A glutamate on an acidic helix stands out in this site on the bacterial RutC family protein HD_0322, where the CDR1 and CDR3 loops of the starting nanobody converge on it. All structures and outcomes here come from computer prediction, and none has been measured.

Target sequence: MLKRFHTGDLVSRMVTHNGVVHLSGLTSRDTKKGLADQTREVLERIEEALAEAGSDKSRILTATIWLADFKDKEEMNAIWRNWLPAGAAPARAAMQVELGKGILIEIMVQAACD

Starting nanobody: EVQLVESGGGLVKPGGSLRLSCAASGFTFDYPTMAWFRQAPGKEREFVSKIIGRNSTKYADSVKGRFTISRDNAKNSLYLQMNSLRAEDTAVYYCARVFPLFDYDKNIWGQGTLVTVSS

Structure prediction before any mutation:
């Protein structure tokens, strides 16, 4: 059954269908923080959102990561690696794009859910 | 809509215990992220504890080891067991529904319950 959550005119923040939860892209609420702090906040928000959908970070299928500057990729990778359970790395793409002012990272995930 | 009603506050001596309850209704998720915050007189509201999903919990350092958050989804209730209470725990305690997916704070707050720790 298709379900949409926190739906505005342009996006739903979460959609569930056929045992998959689709999160919209998440950014940090505090754009004055550096890359590491923004990354940790985004990952925490993802973890919380997945838990509400009956999922968790071990069940992530895909992740798309947008970085404002690729010089930050290895710092993001270290935090990402440390956050993942062993053996649970998703299919992932990371790419450099222009993001809004102060936004250093955005992450969108899809995960298996009950 | 979502409604939160706290209860269980009161006057207690240092070293004592209280159990706070939060009756909740109107949720669309089985395991919404829920939290306790507190506000002492003349101070800003501060984080106390949150529960994420079925049983993932976080605590402020000042309460770790003394307070325990729990939920009973069959009763739509959130609890805070407060042990070894100290004078600095005196505050109005608020139950909150936390929305991880919004860009800005959209927490829904209860009206609060007063806890006074005094001799």
């Amino acid at each position: 059954m298709l379900k949409r959550f926190h739906t505005g005119d342009l996006v739903s923040r979460m959609v569930t269908h056929n045992g998959v939860v689709h999160l919209s892209g998440l950014t940090s609420r505090d754009t004055k923080k550096g890359l590491a702090d923004q990354t940790r906040e985004v990952l925490e928000r993802i973890e919380e959102a997945l838990a509400e959908a009956g999922s968790d970070k071990s069940r992530i299928l895909t992740a798309t990561i947008w970085l404002a500057d690729f010089k930050d990729k290895e710092e993001m990778n270290a935090i990402w690696r440390n956050w993942l359970p062993a053996g649970a790395a998703p299919a992932r793409a990371a790419m450099q794009v222009e993001l809004g002012k102060g936004i250093l990272i955005e992450i969108m995930v899809q995960a298996a859910c009950d | 809509e979502v409604q939160l009603v706290e209860s269980g506050g009161g006057l207690v001596k240092p070293g004592g215990s209280l159990r706070l309850s939060c009756a909740a209704s109107g949720f669309t998720f089985d395991y919404p992220t829920m939290a306790w915050f507190r506000q002492a007189p003349g101070k800003e509201r501060e984080f106390v504890s949150k529960i994420i999903g079925r049983n993932s919990t976080k605590y402020a350092d000042s309460v770790k080891g003394r307070f325990t958050i729990s939920r009973d989804n069959a009763k739509n209730s959130l609890y805070l067991q407060m042990n070894s209470l100290r004078a600095e725990d005196t505050a109005v305690y608020y139950c909150a529904r936390v929305f991880p997916l919004f860009d800005y704070d959209k927490n829904i707050w209860g009206q609060g319950t007063l806890v006074t720790v005094s001799s």

That glutamate is the target's Glu52, which shares its helix with Glu44, Glu47 and Glu48. The nanobody's CDR2 lies against the helix, while CDR3 reaches across it toward the target's His6, Arg13 and Arg29. Every swap is made in the nanobody, and each variant is compared with the baseline, the best design so far.

## Variant 1: F99Y+D103Q

In CDR3, Phe99 rests against the target's His6 and makes a backbone hydrogen bond to Arg29, while Asp103 only grazes the target's Arg29 and Arg45. The variant is predicted to bind about as well as the baseline and is not kept. Tyr99 retains the backbone bond but leaves His6, and Gln103 stays peripheral, so both swaps appear tolerated.

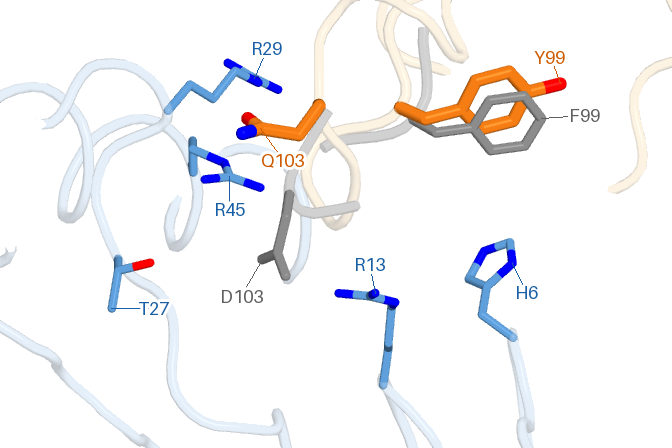
F99Y+D103Q, with old side chains in gray, new ones in orange, and target residues including His6, Arg29 and Arg45 in blue. These views use one predicted model apiece and draw its polar contacts as dashes; the text follows the consensus of the predictions, so the two can differ.

## Variant 2: F99Y+P100L

F99Y now accompanies a swap at Pro100, which sits against the target's Glu48, Ala49 and Glu52 and bonds through its backbone to Arg45. A weaker binder is expected, and the baseline stays. No reliable bound structure emerges. Since Tyr99 seems tolerated in variant 1, suspicion falls on losing proline, whose ring may shape the loop.

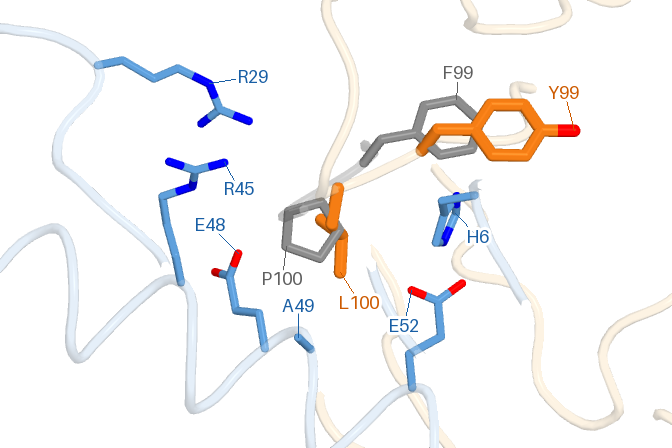
F99Y+P100L beside target His6, Arg29, Arg45, Glu48, Ala49 and Glu52.

## Variant 3: I52L+R97Y

Ile52 in CDR2 leans on the target's Glu48, and Arg97 in CDR3 forms a salt bridge with the target's Glu52. This pair is predicted to bind worse and is dropped. Its placement is uncertain. Tyrosine cannot replace arginine's charge, a plausible cost, though Leu52 may contribute too.

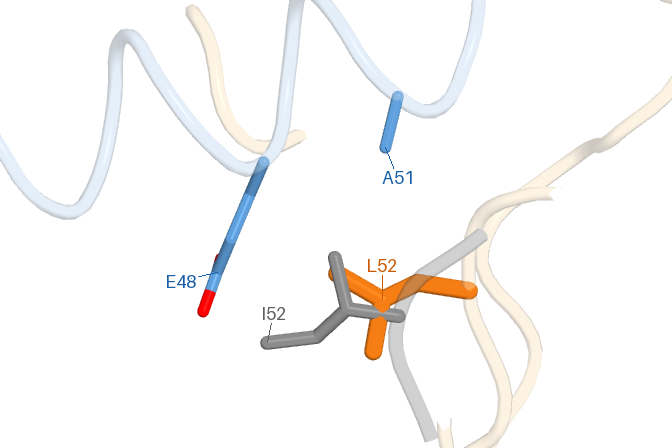
I52L beside target Glu48 and Ala51.

## Variant 4: I52L+G53S

Both swaps fall in CDR2, where Ile52 meets the target's Glu48 and Gly53 skims its Ala51. Binding is predicted to be worse, so the baseline holds. There is no dependable structure to inspect. Leucine's different branching may fit the helix poorly, or serine may restrict a turn that glycine allows.

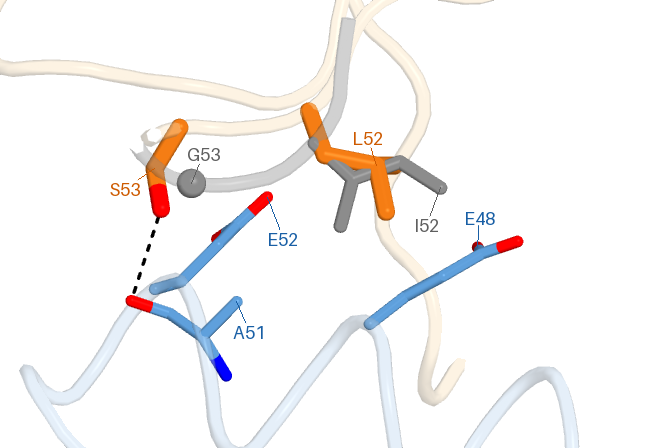
I52L+G53S near target Glu48, Ala51 and Glu52.

## Variant 5: F29D+V98A

Phe29 in CDR1 nestles against the target's Phe5, Met14 and Glu52, whereas Val98 in CDR3 hardly reaches Glu52. The variant is expected to be a weaker binder and is set aside. Its contacts are unresolved, but aspartate is probably a poor match for a greasy patch beside an acid, and alanine may support CDR3 less well.

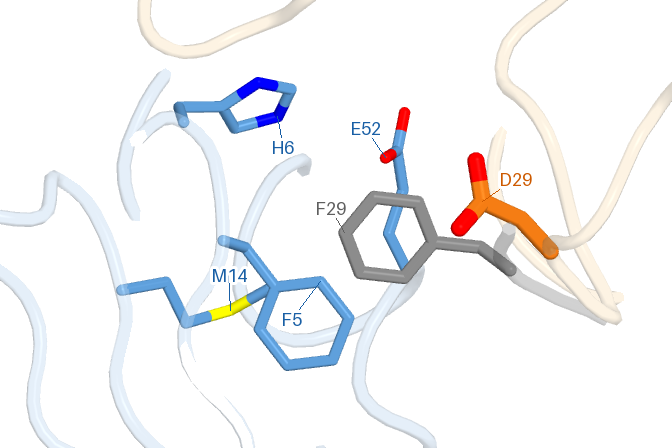
F29D with target Phe5, His6, Met14 and Glu52.

## Variant 6: T33K+I52H

Thr33 in CDR1 hydrogen-bonds to the target's Glu52, and the binder's Ile52 lies on Glu48 of the same helix. The result is predicted to bind worse and is discarded. No clear docking arrangement appears. Although lysine complements the helix's charge, these positions may prefer compact, branched side chains.

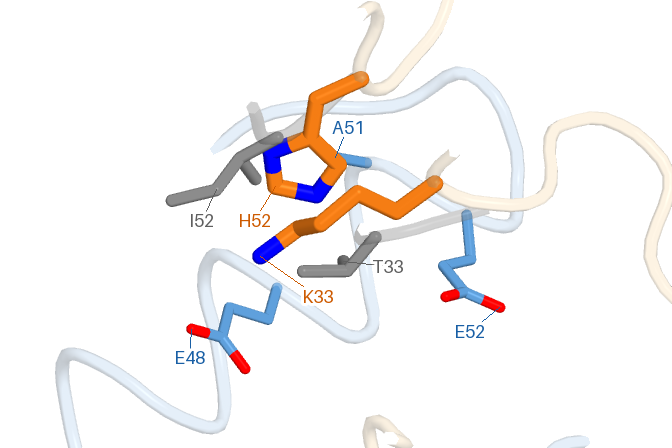
T33K+I52H near target Glu48, Ala51 and Glu52.

## Variant 7: Y31R+F99Y

Tyr31 in CDR1 only brushes the target's Glu52, while Phe99 contacts the target's His6 and Arg29. This variant is predicted to bind far better and becomes the baseline.

Arg31 settles against the target's Glu52 and Gly54, while Tyr99 makes little contact. The binder's Phe29 leaves its patch, Lys50 adds packing against target Glu44, and Ser56 gains a hydrogen bond to target Glu47. A positive side chain should suit the C-terminal end of an acidic helix. Given variant 1, Arg31 is the likelier source of the gain, though it is not tested alone.

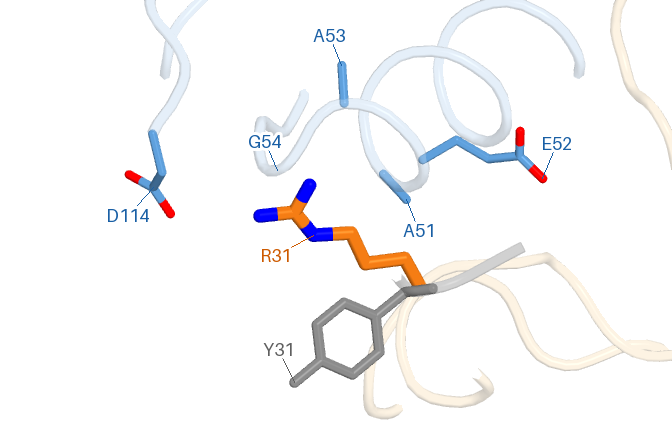
Y31R among target Ala51, Glu52, Ala53, Gly54 and Asp114.

## Variant 8: I52L+P100L

In the new baseline, Ile52 touches the target's Glu47 and Glu48, and Pro100 fits against its Arg45, Glu48 and Ala49. A much weaker binder is expected, and neither swap is kept. The complex cannot be modelled with confidence. Both swaps appear in earlier setbacks, so either leucine could be disturbing the fit to the helix.

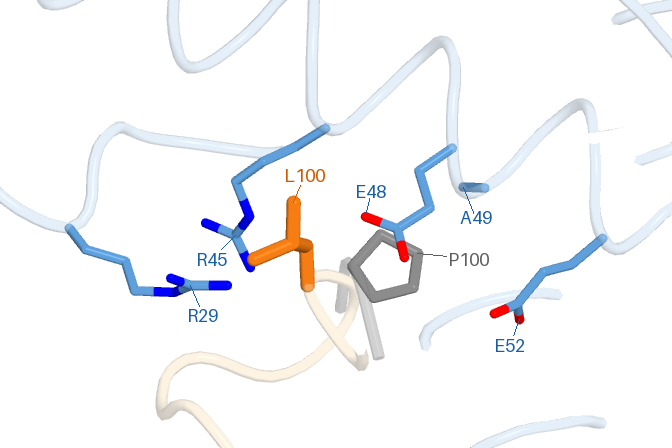
P100L beside target Arg45, Glu48, Ala49 and Glu52.

## Variant 9: S56G+P100E

Ser56 in CDR2 hydrogen-bonds to the target's Glu47, and Pro100 sits on the same helix. Predicted to bind far worse, this variant is dropped. It has no trustworthy bound structure, but glycine lacks serine's hydroxyl, and the new glutamate would probably be repelled by the target's Glu48 and Glu52.

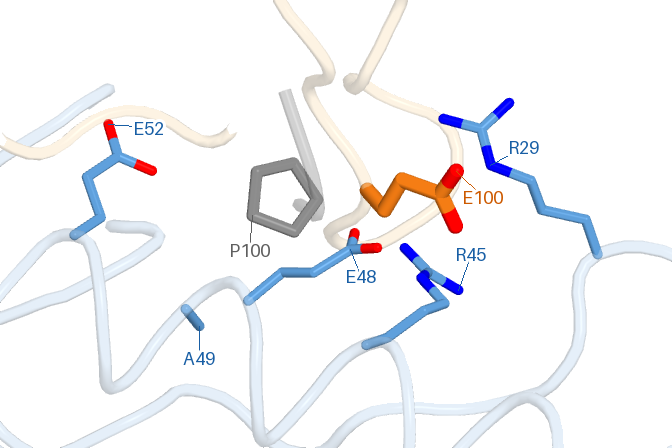
P100E near target Arg29, Arg45, Glu48 and Glu52.

## Variant 10: R97Y+P100K

These swaps replace Arg97, the salt-bridge partner of target Glu52, and Pro100, which covers target Ala49. The variant is expected to be a far weaker binder, leaving the baseline unchanged. Its position on the target is unclear. Greasy, acidic and basic replacements for proline all accompany losses, which suggests that shape matters here, although each comes with a second swap.

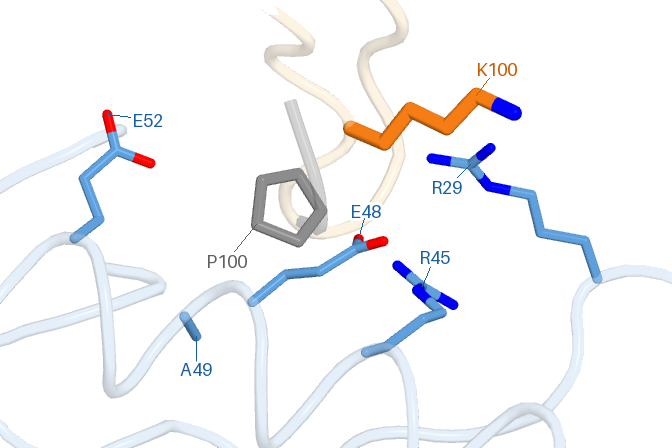
P100K with target Arg45, Glu48, Ala49 and Glu52.

## Variant 11: R31K+P32M

In CDR1, Arg31 lies along the target's Glu52 and Gly54, and Pro32 scarcely meets Glu52. The pair is predicted to bind worse and is not adopted. Lys31 keeps Glu52 but loses Gly54. Met32 and Pro100 gain packing against Glu52, and Tyr99 bonds to target Arg29. These added contacts may not repay the loss of arginine's reach or proline's stiffness.

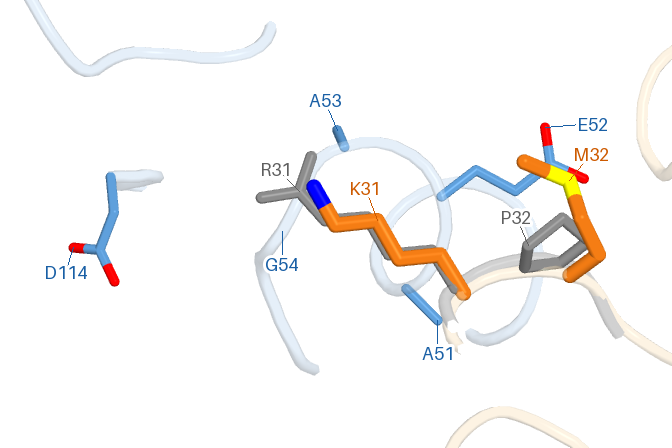
R31K+P32M near target Glu52, Gly54 and Asp114.

## Variant 12: T33Q+L101I

Thr33 rests on the target's Glu48. Leu101 in CDR3 tucks among the target's Arg13, Leu26 and Ala49, with a backbone bond to Arg13. Binding is predicted to be much worse, and the baseline stands. No convincing complex forms in the prediction. Isoleucine branches closer to the backbone and may misfit leucine's pocket, while glutamine may crowd the helix.

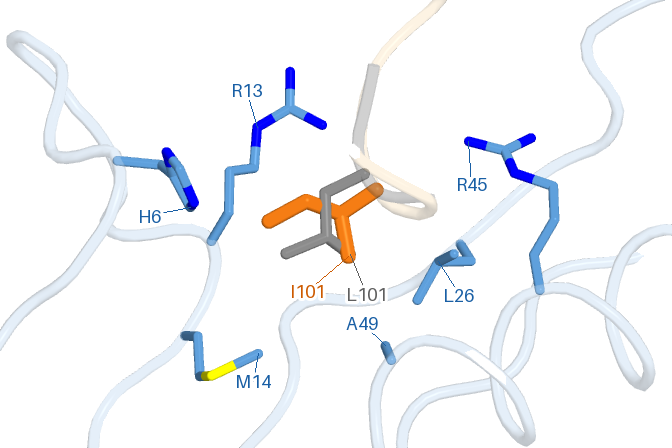
L101I among target Arg13, Met14, Leu26 and Ala49.

## Variant 13: R31H+F102D

Arg31 covers the end of the target helix, while Phe102 in CDR3 presses on the target's His6 and Arg13 and bonds through its backbone to Arg29. This is expected to be a much weaker binder and is discarded. The new contacts cannot be read reliably. Histidine is shorter than arginine and mostly neutral, and aspartate offers no aromatic surface, so either could be responsible.

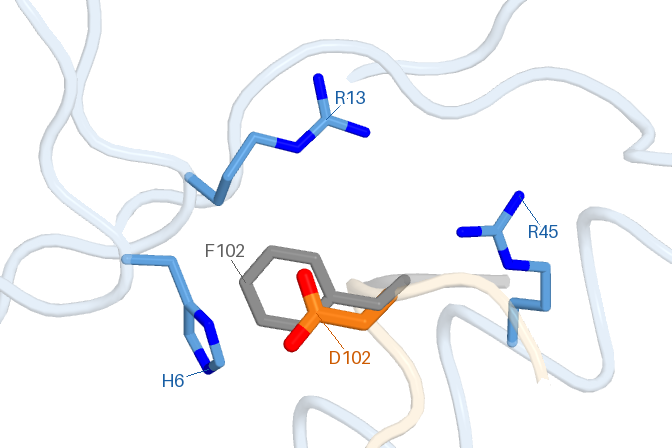
F102D beside target His6, Arg13 and Arg45.

## Variant 14: R31Q+L101D

Arg31 contacts the target's Glu52 and Gly54, and Leu101 occupies the pocket by its Leu26 and Ala49. The variant is predicted to bind far worse and goes no further. With no settled structure, the likely explanation is chemical: aspartate puts a charge in a partly hydrophobic pocket, and glutamine removes one that suits the helix.

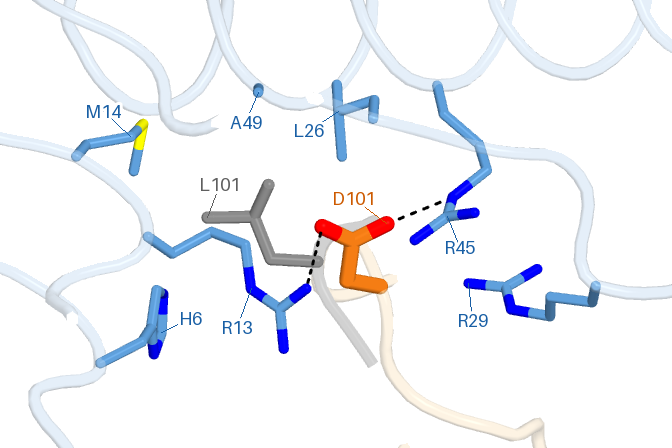
L101D among target Arg13, Met14, Leu26 and Ala49.

## Variant 15: G53Q+D105N

Gly53 makes only glancing contact with the target's Ala51, and Asp105 in CDR3 has no steady partner. A stronger binder is expected, and both swaps enter the baseline.

Gln53 lies against Ala51 and hydrogen-bonds to the backbone of target Ser55. Asn105 bonds to target Arg29, as do the backbones of Tyr99 and Pro100. The binder's Leu101 trades target Leu26 for His6, and its Phe102 and Tyr104 lose some packing. The richer network around Arg29 may explain the gain, but both new residues make contacts, so neither can claim it alone.

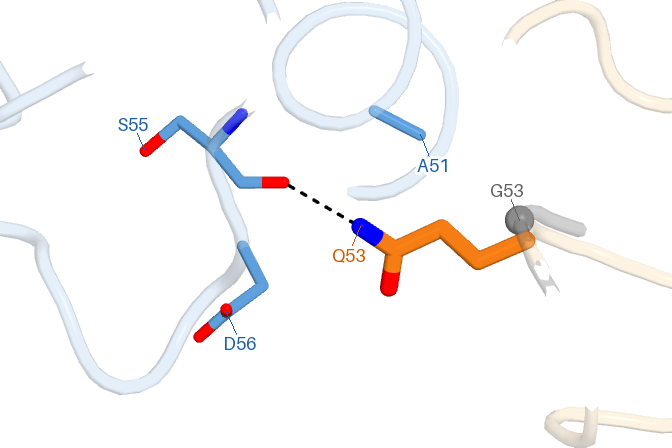
G53Q near target Ala51, Ser55 and Asp56.

## Variant 16: R31P+N105D

Arg31 sits over the target's Glu52 and Gly54, and Asn105 holds its new bond to target Arg29. This pair is predicted to bind much worse and is rejected. Its binding geometry is uncertain. Proline removes a charge and constrains CDR1, which probably compounds any cost of restoring Asp105.

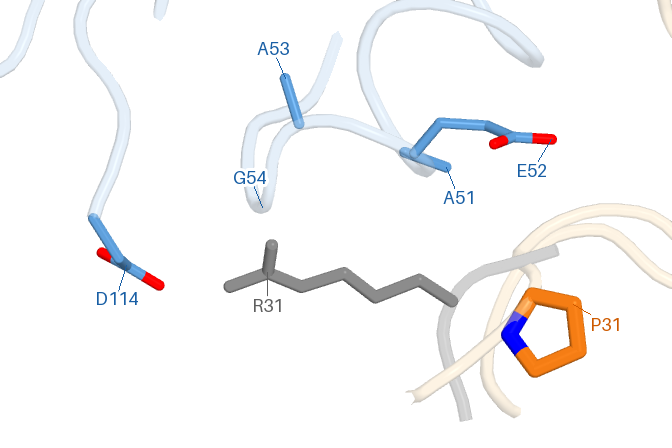
R31P, laid onto the earlier design's pose, near target Glu52, Gly54 and Asp114.

## Variant 17: Q53G+F102Y

Gln53 touches the target's Ala51 and Ser55. Phe102 leans on the target's His6, with backbone bonds to Arg29 and Arg45. The variant is predicted to bind better and takes over as the baseline.

Tyr102 keeps the same partners, Gly53 gives up nearly all of glutamine's contact, and Pro100 gains packing against target Glu52. These contacts do not readily explain the gain. Gln53 appears dispensable, which hints that Asn105 is the useful part of variant 15.

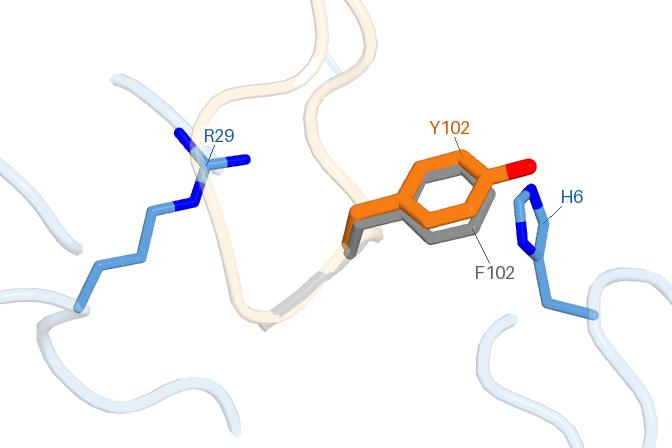
F102Y beside target His6 and Arg29.

## Variant 18: V98I+Y102F

Val98 lies at the fringe of the target's Glu48 and Glu52, and Tyr102 meets its His6, Arg29 and Arg45. Predicted binding is essentially unchanged, so the baseline remains. Ile98 stays marginal and Phe102 reproduces tyrosine's contacts. Either ring seems to serve, suggesting that the return to glycine may underlie the gain in variant 17.

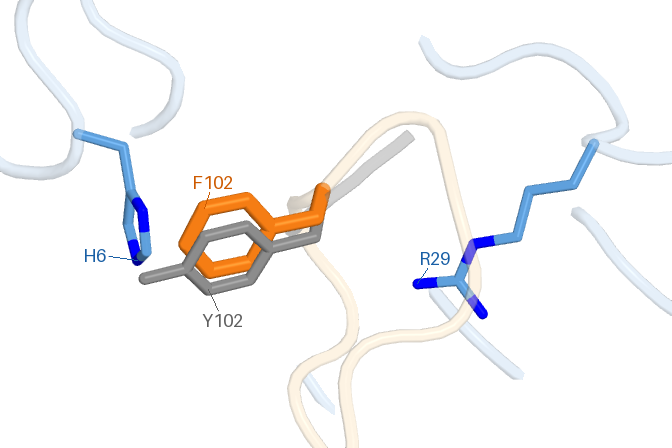
Y102F beside target His6 and Arg29.

## Variant 19: R31N+T33Q

Arg31 lies against the target's Glu52 and Gly54 and hydrogen-bonds to the Glu52 backbone, while Thr33 rests on target Glu48. The variant is expected to be a far weaker binder and is not kept.

Asn31 hardly reaches Glu52, although Gln33 bonds to Glu48 and Glu52. Phe29 returns to the target's Phe5 and Met14 patch, while Lys50 loses target Glu44 and Ile52 loses target Glu47. This resembles the starting arrangement, suggesting that Arg31 helps seat CDR2 along the helix, though Gln33 may also displace it.

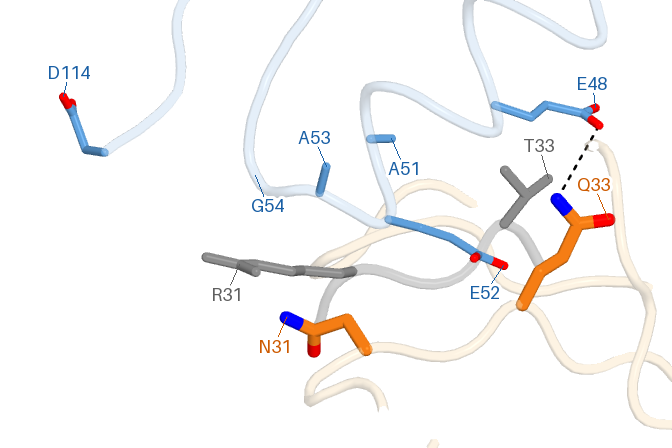
R31N+T33Q near target Glu48, Glu52 and Gly54.

## What the target asks of a binder

The best design is variant 17, which carries Y31R+F99Y+F102Y+D105N relative to the start. It is predicted to bind far better than the starting nanobody, with a confidently modelled interface.

Final nanobody: EVQLVESGGGLVKPGGSLRLSCAASGFTFDRPTMAWFRQAPGKEREFVSKIIGRNSTKYADSVKGRFTISRDNAKNSLYLQMNSLRAEDTAVYYCARVYPLYDYNKNIWGQGTLVTVSS

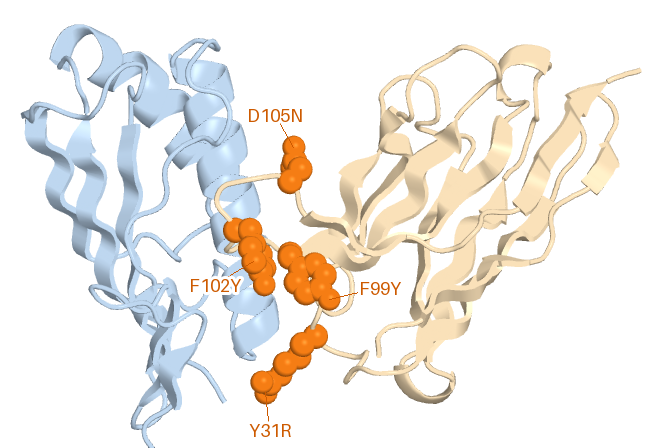
The final complex, with the target in pale blue, the binder in pale orange, and side chains that differ from the start as orange spheres.

Along the acidic helix, the predictions favor well-placed positive charges: the binder's Arg31 and Arg97 at target Glu52, Lys50 at target Glu44 and Glu48, and Lys58 at target Glu47. Among them, the binder's Thr33 and Ile52 supply compact packing, Ser56 supplies a hydrogen bond, and glycine suffices at 53.

In CDR3, they favor proline at 100 against the helix, leucine at 101 by target Met14 and Ala49, and an aromatic ring at 102 against target His6. Asn105 joins the loop's backbone in hydrogen bonding to target Arg29. Binder positions 98, 99 and 103 appear to accept conservative swaps.

Because the swaps come in pairs, these single-position preferences remain inferences. With that caveat, the predictions argue against shortening Arg31, enlarging Thr33, replacing Ile52, Arg97 or Pro100, and placing acidic side chains at binder positions 100 to 102.